Target, a bacterial YgjP-like metallopeptidase domain-containing protein: MSNKEFKDRVLSWAKIINVNPKEIQIRKMKRKWASCSSNGRLSFNEELLCQSLEFIDYVIVHELLHLRYPTHNKMFKLMLDIYLKEAEKIK

Starting nanobody: QVQLQESGGGLVQPGGSLRLSCAASGSDIDYYNMGWYRQAPGKQREQVATIHLKSYLSYADSVKGRFTISRDNAKNTVYLQMNSLKPEDTAVYYCNAWDSDSLDLSGESWGQGTQVTVSS

Folding the sequences together gives this model.
């Protein structure tokens, strides 16, 4: 997957989830798949682009949800499950 | 920390089947994203299959329709059922676990690996 295709996919998910990331970065990351800054910048490991689409969507949805739910509480986990089931339908 | 022990590897003819097991100890697998990776000689380690949360599955395109990841919480074990094996599936297969609440891999665990060889 190219950087452009990946960023377009993040923005598509952002529209579905109804969040607005301030910035999307693809960079070399050590021992992380992604991170979300307090000001809404999402960073993704460049190695993620070589993974399966299902894994890519898992990481994208996980990080986008942090723009609304800062911690891994019950609501975060519930919403993650709901959106990942939507990903299976969109295929 | 969770400790992982793979088993079930071996030598099999093309078209054959194997079932790999990854027994976990020291913690409950419910707290982890679990997966199988493989590394062939001279190649980088690649994703084979992962199970996220309770039931969100990912498969490499090269194994879709042939391999199935599953888990048995009562036995604290993850399985990889490998059907229609090809010589290209020859590799050391590794079990991996990382915290289901985080995308930070600093606390991830790996098994020692089990050899799968597919040859005529």

The site is largely helical. The nanobody's CDR2 lies against target Glu54, Phe55, Tyr58, Leu80 and Leu84, while CDR3 reaches from the target's Arg31–Trp33 loop past Val59, His62 and Glu63 to His72 and Lys77. Numbering is sequential along each chain, with no antibody scheme, and edits always refer to the binder.

All structures and changes in binding here are predictions, not measurements. Each step is compared with the template, the best design up to that point.

## Step 1: positions 57 and 103

L57Q+L103V gives a poorer predicted binder. In the template, CDR3 Leu103 packs against target Val59, His62 and Glu63, and its backbone hydrogen-bonds to that of Trp33. CDR2 Leu57 only grazes target Glu54. The shorter valine may fill the space less well, but the variant has no reliable pose to check this against.

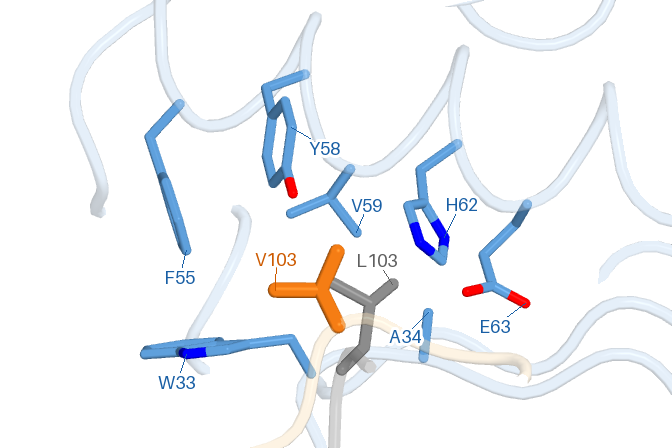
L103V near target Trp33, Val59, His62 and Glu63, with the old side chain gray, the new one orange and target residues blue. Each close-up shows one of several predicted models, with close polar atoms joined by dashes; the text counts only contacts that most of the models share.

## Step 2: positions 52 and 57

With H52F+L57Y, the modelled interface improves. In CDR2, Phe52 rests against target Phe55 and Tyr58 as histidine did, and a less polar ring plausibly suits these aromatic neighbours. Tyr57, like leucine, hardly meets the target. Binder Ser58 gains a hydrogen bond to target Ser52, while binder Gln47 loses one. Both edits enter the template.

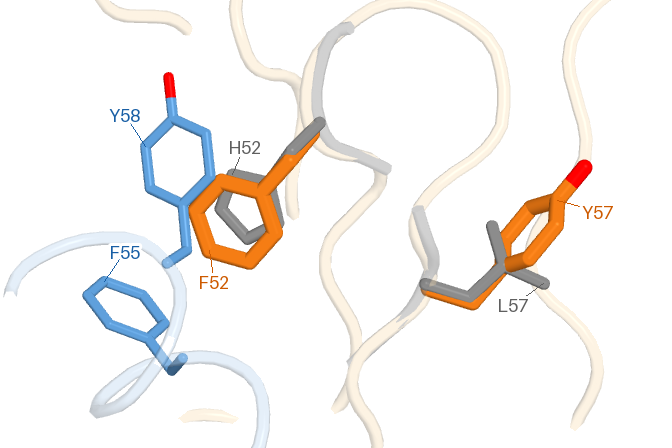
H52F+L57Y, with target Phe55 and Tyr58.

## Step 3: positions 103 and 105

L103T+L105K is predicted to stabilize the complex greatly. In CDR3, Lys105 keeps leucine's backbone bond to target Arg31 and its packing along Arg31–Trp33, and adds a salt bridge to Glu47. Lysine's hydrocarbon stem and charged tip can serve both roles. Thr103 trades packing on target Val59 and Glu63 for a hydrogen bond to the Ala34 backbone. Both edits are carried forward, their separate contributions unknown.

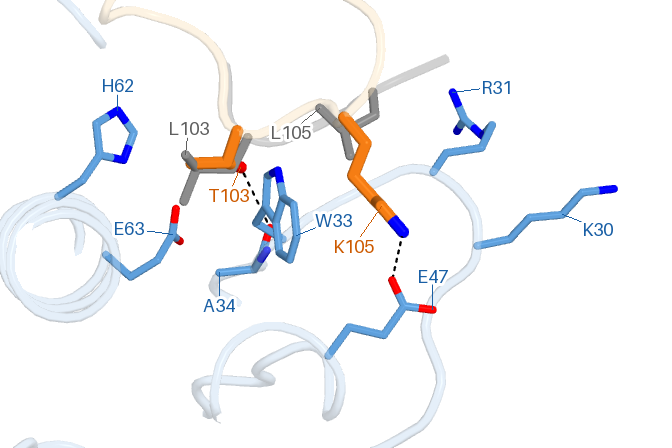
L103T+L105K, with target Arg31, Trp33, Ala34, Glu47 and His62.

## Step 4: positions 55 and 103

S55R+T103L makes a much poorer predicted binder. Leu103 recovers broad packing, on target Tyr58, Val59, His62 and Glu63, but gives up the bond to Ala34. In CDR2, Ser55 lay against target Lys85; arginine forms a salt bridge with Asp81 but brings a positive charge near that lysine. Binder Phe52 also loses target Phe55. Repulsion and a disturbed CDR2 may outweigh the new contacts.

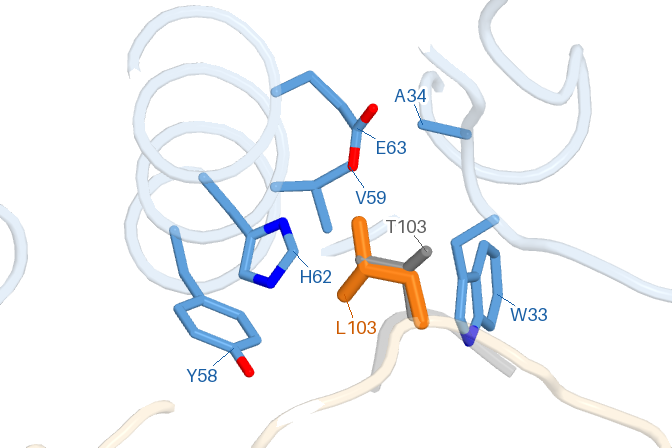
T103L among target Trp33, Ala34, Tyr58, Val59, His62 and Glu63.

## Step 5: positions 54 and 55

K54S+S55R is far less likely to bind, by the model, and has no dependable pose. The template's Lys54 lies against target Asp81, and its Ser55 against target Lys85. Arg55 has now appeared in two large setbacks, which casts suspicion on it, though neither tests it alone.

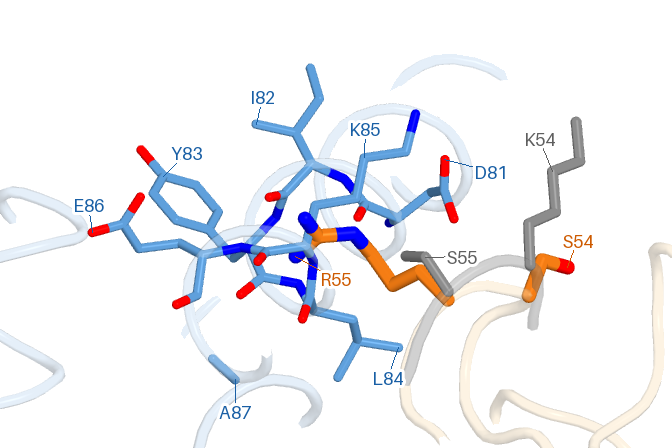
K54S+S55R laid onto the template's pose, near target Asp81, Leu84 and Lys85.

## Step 6: positions 33 and 56

The modelled interface deteriorates sharply with N33I+Y56I. In the template, CDR1 Asn33 hydrogen-bonds to target Tyr58, while CDR2 Tyr56 bonds to target Asp57 and spreads over Glu54, Leu84, Ala87 and Glu88. Isoleucine offers neither a polar group nor a broad ring, which may be why no convincing pose emerges.

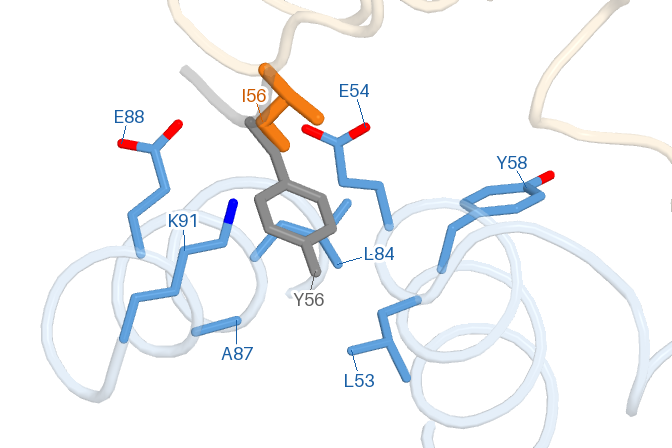
Y56I, with target Glu54, Leu84, Ala87 and Glu88.

## Step 7: positions 52 and 104

F52S+D104N is predicted to destabilize the complex severely, leaving the pose uncertain. Binder Phe52 covers target Glu54, Phe55 and Tyr58, a surface serine is too small to span. CDR3 Asp104 merely brushes the target's Arg31–Trp33 loop, so the missing ring is the likelier cause.

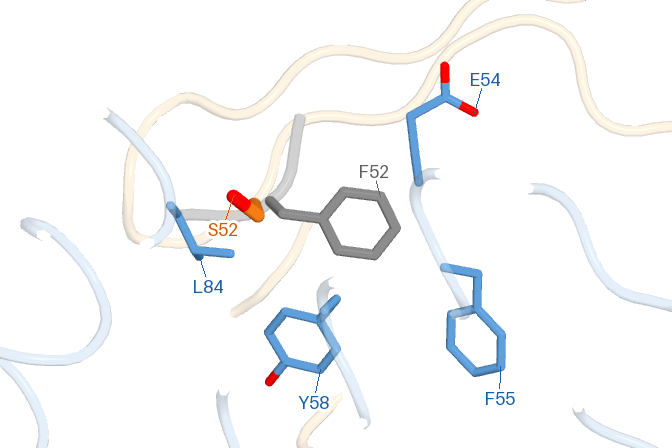
F52S laid onto the template's pose, beside target Glu54, Phe55 and Tyr58.

## Step 8: positions 31 and 105

Y31Q+K105F yields a far poorer predicted binder. CDR1 Tyr31 leaned on target Lys77, whereas glutamine finds no lasting contact. Phe105 still touches target Trp33 but loses the Glu47 salt bridge, the Arg31 backbone bond and the packing on Arg31 and Lys32. A rigid, uncharged ring seems an incomplete substitute for lysine, although both edits remove contacts.

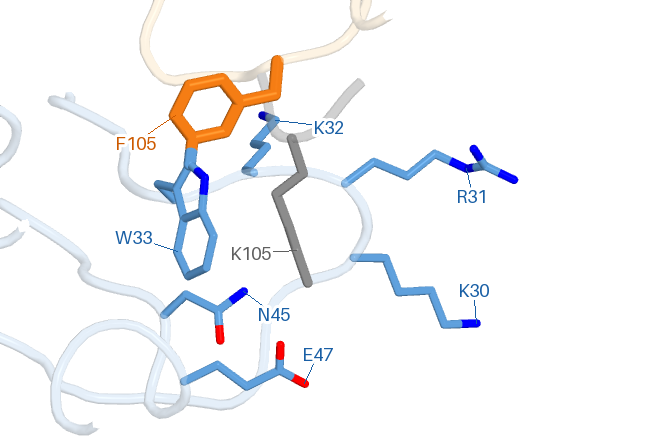
K105F, with target Arg31, Lys32, Trp33 and Glu47.

## Step 9: positions 98 and 105

By the model, W98L+K105E is much less likely to bind, and it cannot be placed with confidence. The template's CDR3 Trp98 packs on target Phe55 and Tyr58, where leucine offers less surface. Glu105 would put a negative charge where lysine pairs with target Glu47. Either could account for the decline.

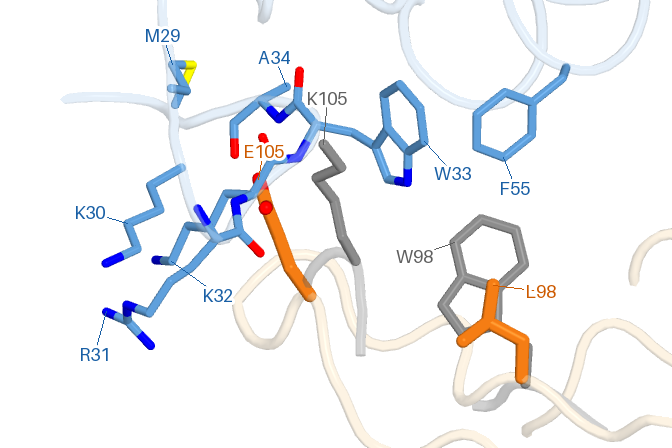
W98L+K105E laid onto the template's pose, with target Arg31, Lys32, Trp33 and Phe55.

## Step 10: positions 33 and 54

With N33K+K54Y, the modelled interface deteriorates. Lys33 exchanges asparagine's hydrogen bond to target Tyr58 for a salt bridge with Glu54. Binder Tyr54 packs on target Leu78 and bonds through its backbone to Asp81. Meanwhile, binder Phe52 leaves target Glu54, Phe55 and Tyr58 for Leu80 and Asp81. The new contacts apparently do not repay this rearrangement.

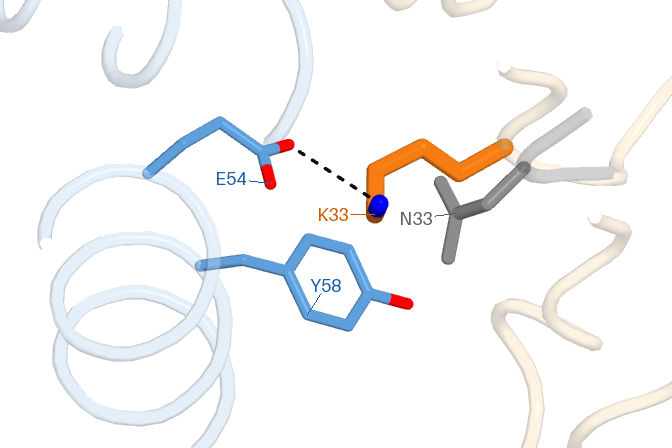
N33K, with target Glu54 and Tyr58.

## Step 11: positions 33 and 102

N33D+S102L is predicted to destabilize the complex strongly, and no trustworthy pose results. Asp33 puts a charge on the group that bonded to target Tyr58. CDR3 Ser102 only skims target His62, and leucine might crowd that spot. Isoleucine, lysine and aspartate at 33 have all accompanied declines, though always with a second edit.

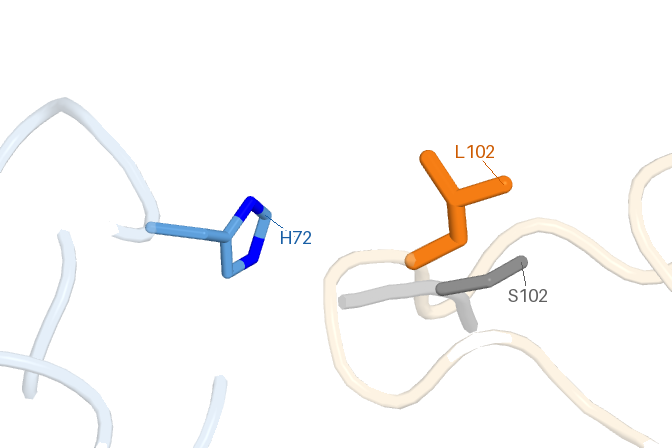
S102L near target His72.

## Step 12: positions 52 and 102

F52S+S102A is a much poorer predicted binder, again without a settled pose. Alanine is a modest change at a position that scarcely meets the target. As in step 7, removing the ring from target Phe55 and Tyr58 looks the stronger explanation.

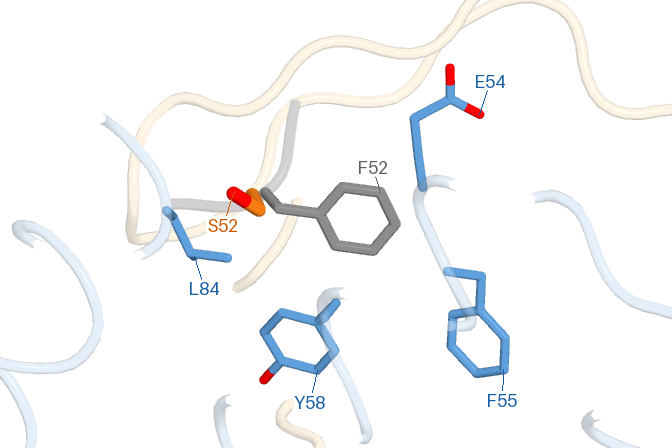
F52S laid onto the template's pose, with target Glu54, Phe55, Tyr58 and Leu84.

## Step 13: positions 52 and 101

F52T+D101T leaves the design far less likely to bind, by the model, and its placement unclear. Threonine also lacks the ring at 52. In the template, CDR3 Asp101 packs on target His72, bonds to it through the backbone and forms a salt bridge with Lys77. Neutral Thr101 cannot supply that charge pair, so two anchors are probably weakened together.

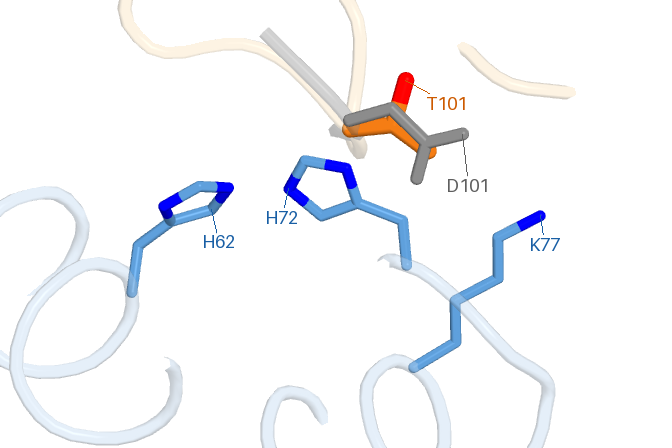
D101T, with target His62, His72 and Lys77.

## Step 14: positions 103 and 108

With T103L+E108Y, the modelled interface improves greatly. Leu103 loses threonine's hydrogen bond to target Ala34 but packs on Ala34, Val59, His62 and Glu63, keeping the Trp33 backbone bond. At the end of CDR3, Glu108 had no stable contact, and tyrosine just reaches target Trp33. Binder Tyr56 lets go of target Asp57.

Fuller packing at 103 is a plausible reason for the gain, though Tyr108 may contribute. If so, step 4's decline owes more to Arg55, and step 3's gain to Lys105. Both edits join the template.

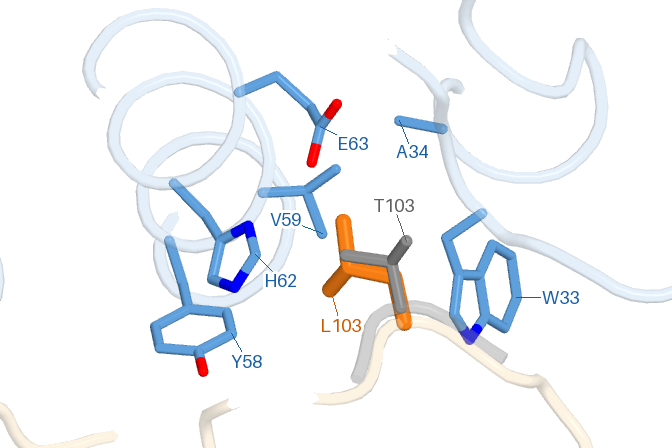
T103L against target Trp33, Ala34, Val59, His62 and Glu63.

## Step 15: positions 103 and 105

L103S+K105Q is predicted to destabilize the complex markedly. The pose shifts, and both positions are left with only glancing contacts. Gone are leucine's packing, lysine's salt bridge to target Glu47 and the backbone bonds to Arg31 and Trp33. These side chains appear to help hold the CDR3 backbone in register.

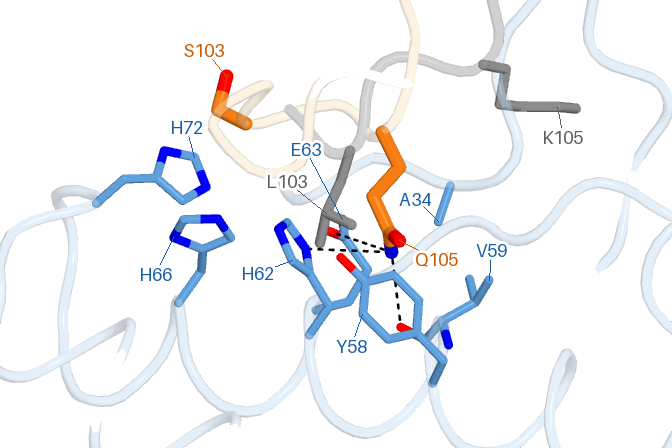
L103S+K105Q with the old binder laid onto the new pose, near target His62, Glu63, His66 and His72.

## Step 16: positions 54 and 57

K54E+Y57G produces a far poorer predicted binder. Binder Glu54 gains a salt bridge to target Lys85 and a backbone bond to Asp81, but sets its negative charge beside that aspartate. At 57, the backbone bond moves from target Glu88 to Lys91. Charge repulsion, glycine's flexibility or both may be responsible.

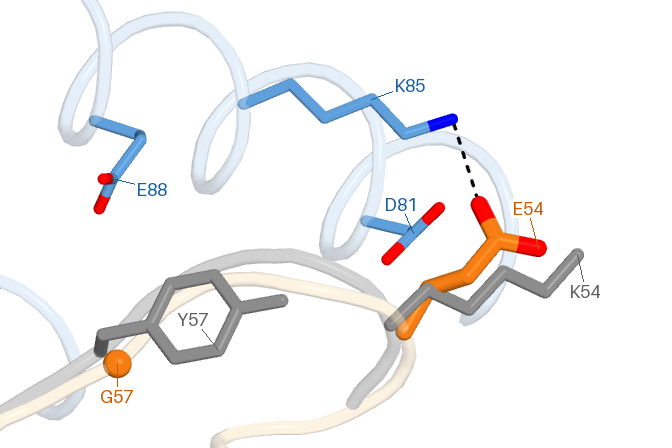
K54E+Y57G, with target Asp81, Lys85 and Glu88.

## Step 17: positions 53 and 55

The modelled interface deteriorates badly with L53Y+S55N. CDR2 Leu53 fits against target Leu80, Asp81 and Leu84; tyrosine keeps the first two and loses Leu84. Asn55 gives up serine's contact with target Lys85 and only brushes Glu88. Larger side chains seem to fit this helix less well, though the contact losses are modest for such a decline.

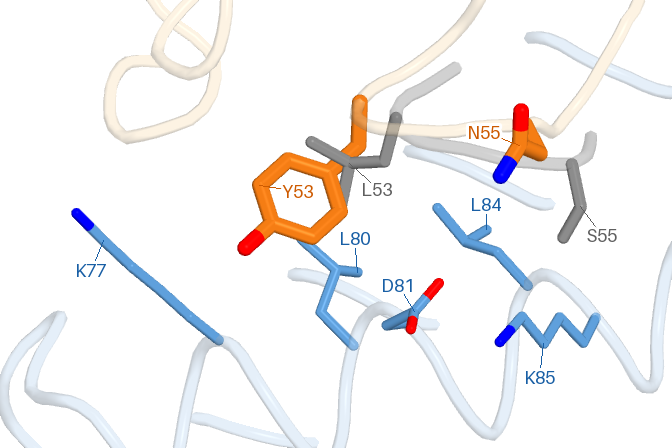
L53Y+S55N along target Leu80, Asp81, Leu84 and Lys85.

## Step 18: positions 52 and 103

F52Y+L103F is less likely to bind, by the model. Tyr52 retains target Phe55 and Tyr58 but loses Glu54, while Phe103 keeps all of leucine's partners. Binder Asp101 loses its backbone bond to target His72, although Asp104 gains a salt bridge to Arg31. Extra bulk may nudge the loops, but these mixed changes give no clear explanation.

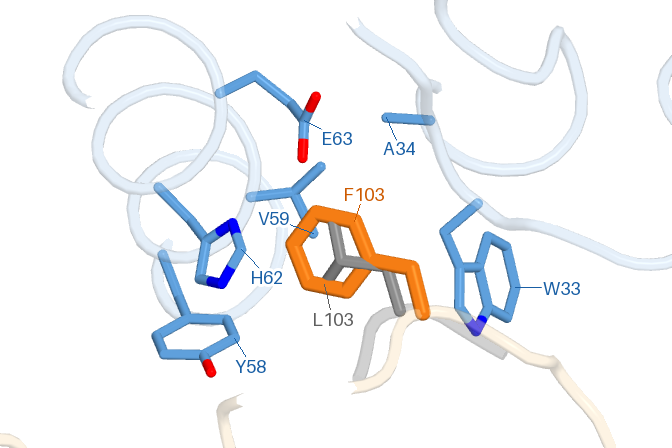
L103F among target Trp33, Ala34, Val59, His62 and Glu63.

## Step 19: positions 104 and 105

D104S+K105R leaves predicted binding about unchanged. Arg105 reproduces lysine's contacts, including the salt bridge to target Glu47, and adds a hydrogen bond to the Met29 backbone. Ser104 stays as peripheral as aspartate. Either long, positive side chain seems to serve at 105, and the template is kept.

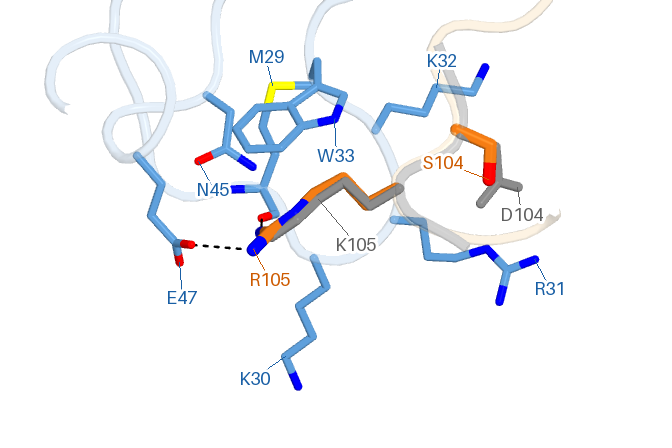
D104S+K105R, with target Met29, Arg31, Lys32, Trp33 and Glu47.

## What the target wants

The best design comes from step 14 and is a far better predicted binder than the start, with a confidently modelled interface. Its net edits are H52F+L57Y+L105K+E108Y.

Final sequence: QVQLQESGGGLVQPGGSLRLSCAASGSDIDYYNMGWYRQAPGKQREQVATIFLKSYYSYADSVKGRFTISRDNAKNTVYLQMNSLKPEDTAVYYCNAWDSDSLDKSGYSWGQGTQVTVSS

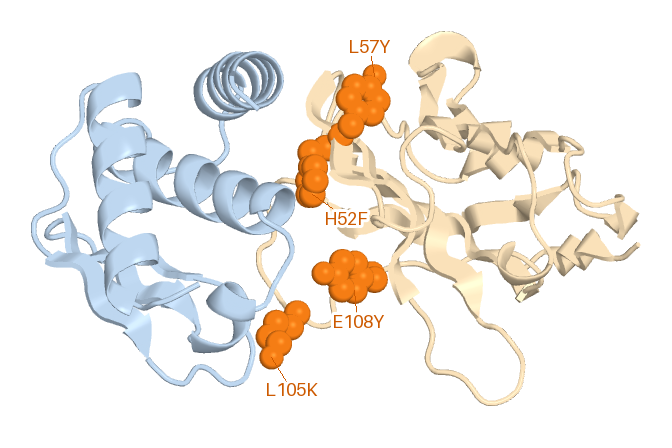
The final complex, target pale blue and binder pale orange, with side chains that differ from the start as orange spheres.

Because edits came in pairs, the preferences at single positions are inferences. In CDR3, the predictions favor a long, positive side chain at 105, lying along target Arg31–Trp33 and reaching Glu47. They favor leucine at 103 against target Ala34, Val59, His62 and Glu63, though threonine is workable. Both positions also pair their backbones with the target's. Binder Asp101 adds a salt bridge to target Lys77.

At the target's aromatic patch, Phe55 and Tyr58, the predictions favor phenylalanine at 52, supported by binder Trp98 and the neutral, hydrogen-bonding Asn33. Along target Leu80–Glu88, they favor keeping binder Leu53, Lys54, a small Ser55 and the broad ring of Tyr56. Binder Tyr57 and Tyr108 arrived with improvements, but contacts say little about their side chains' roles.

The predictions argue against small polar residues at 52, loss of the positive charge at 105, and like charges beside target Asp81 or Lys85. They also give little reason to add a salt bridge at the expense of existing packing.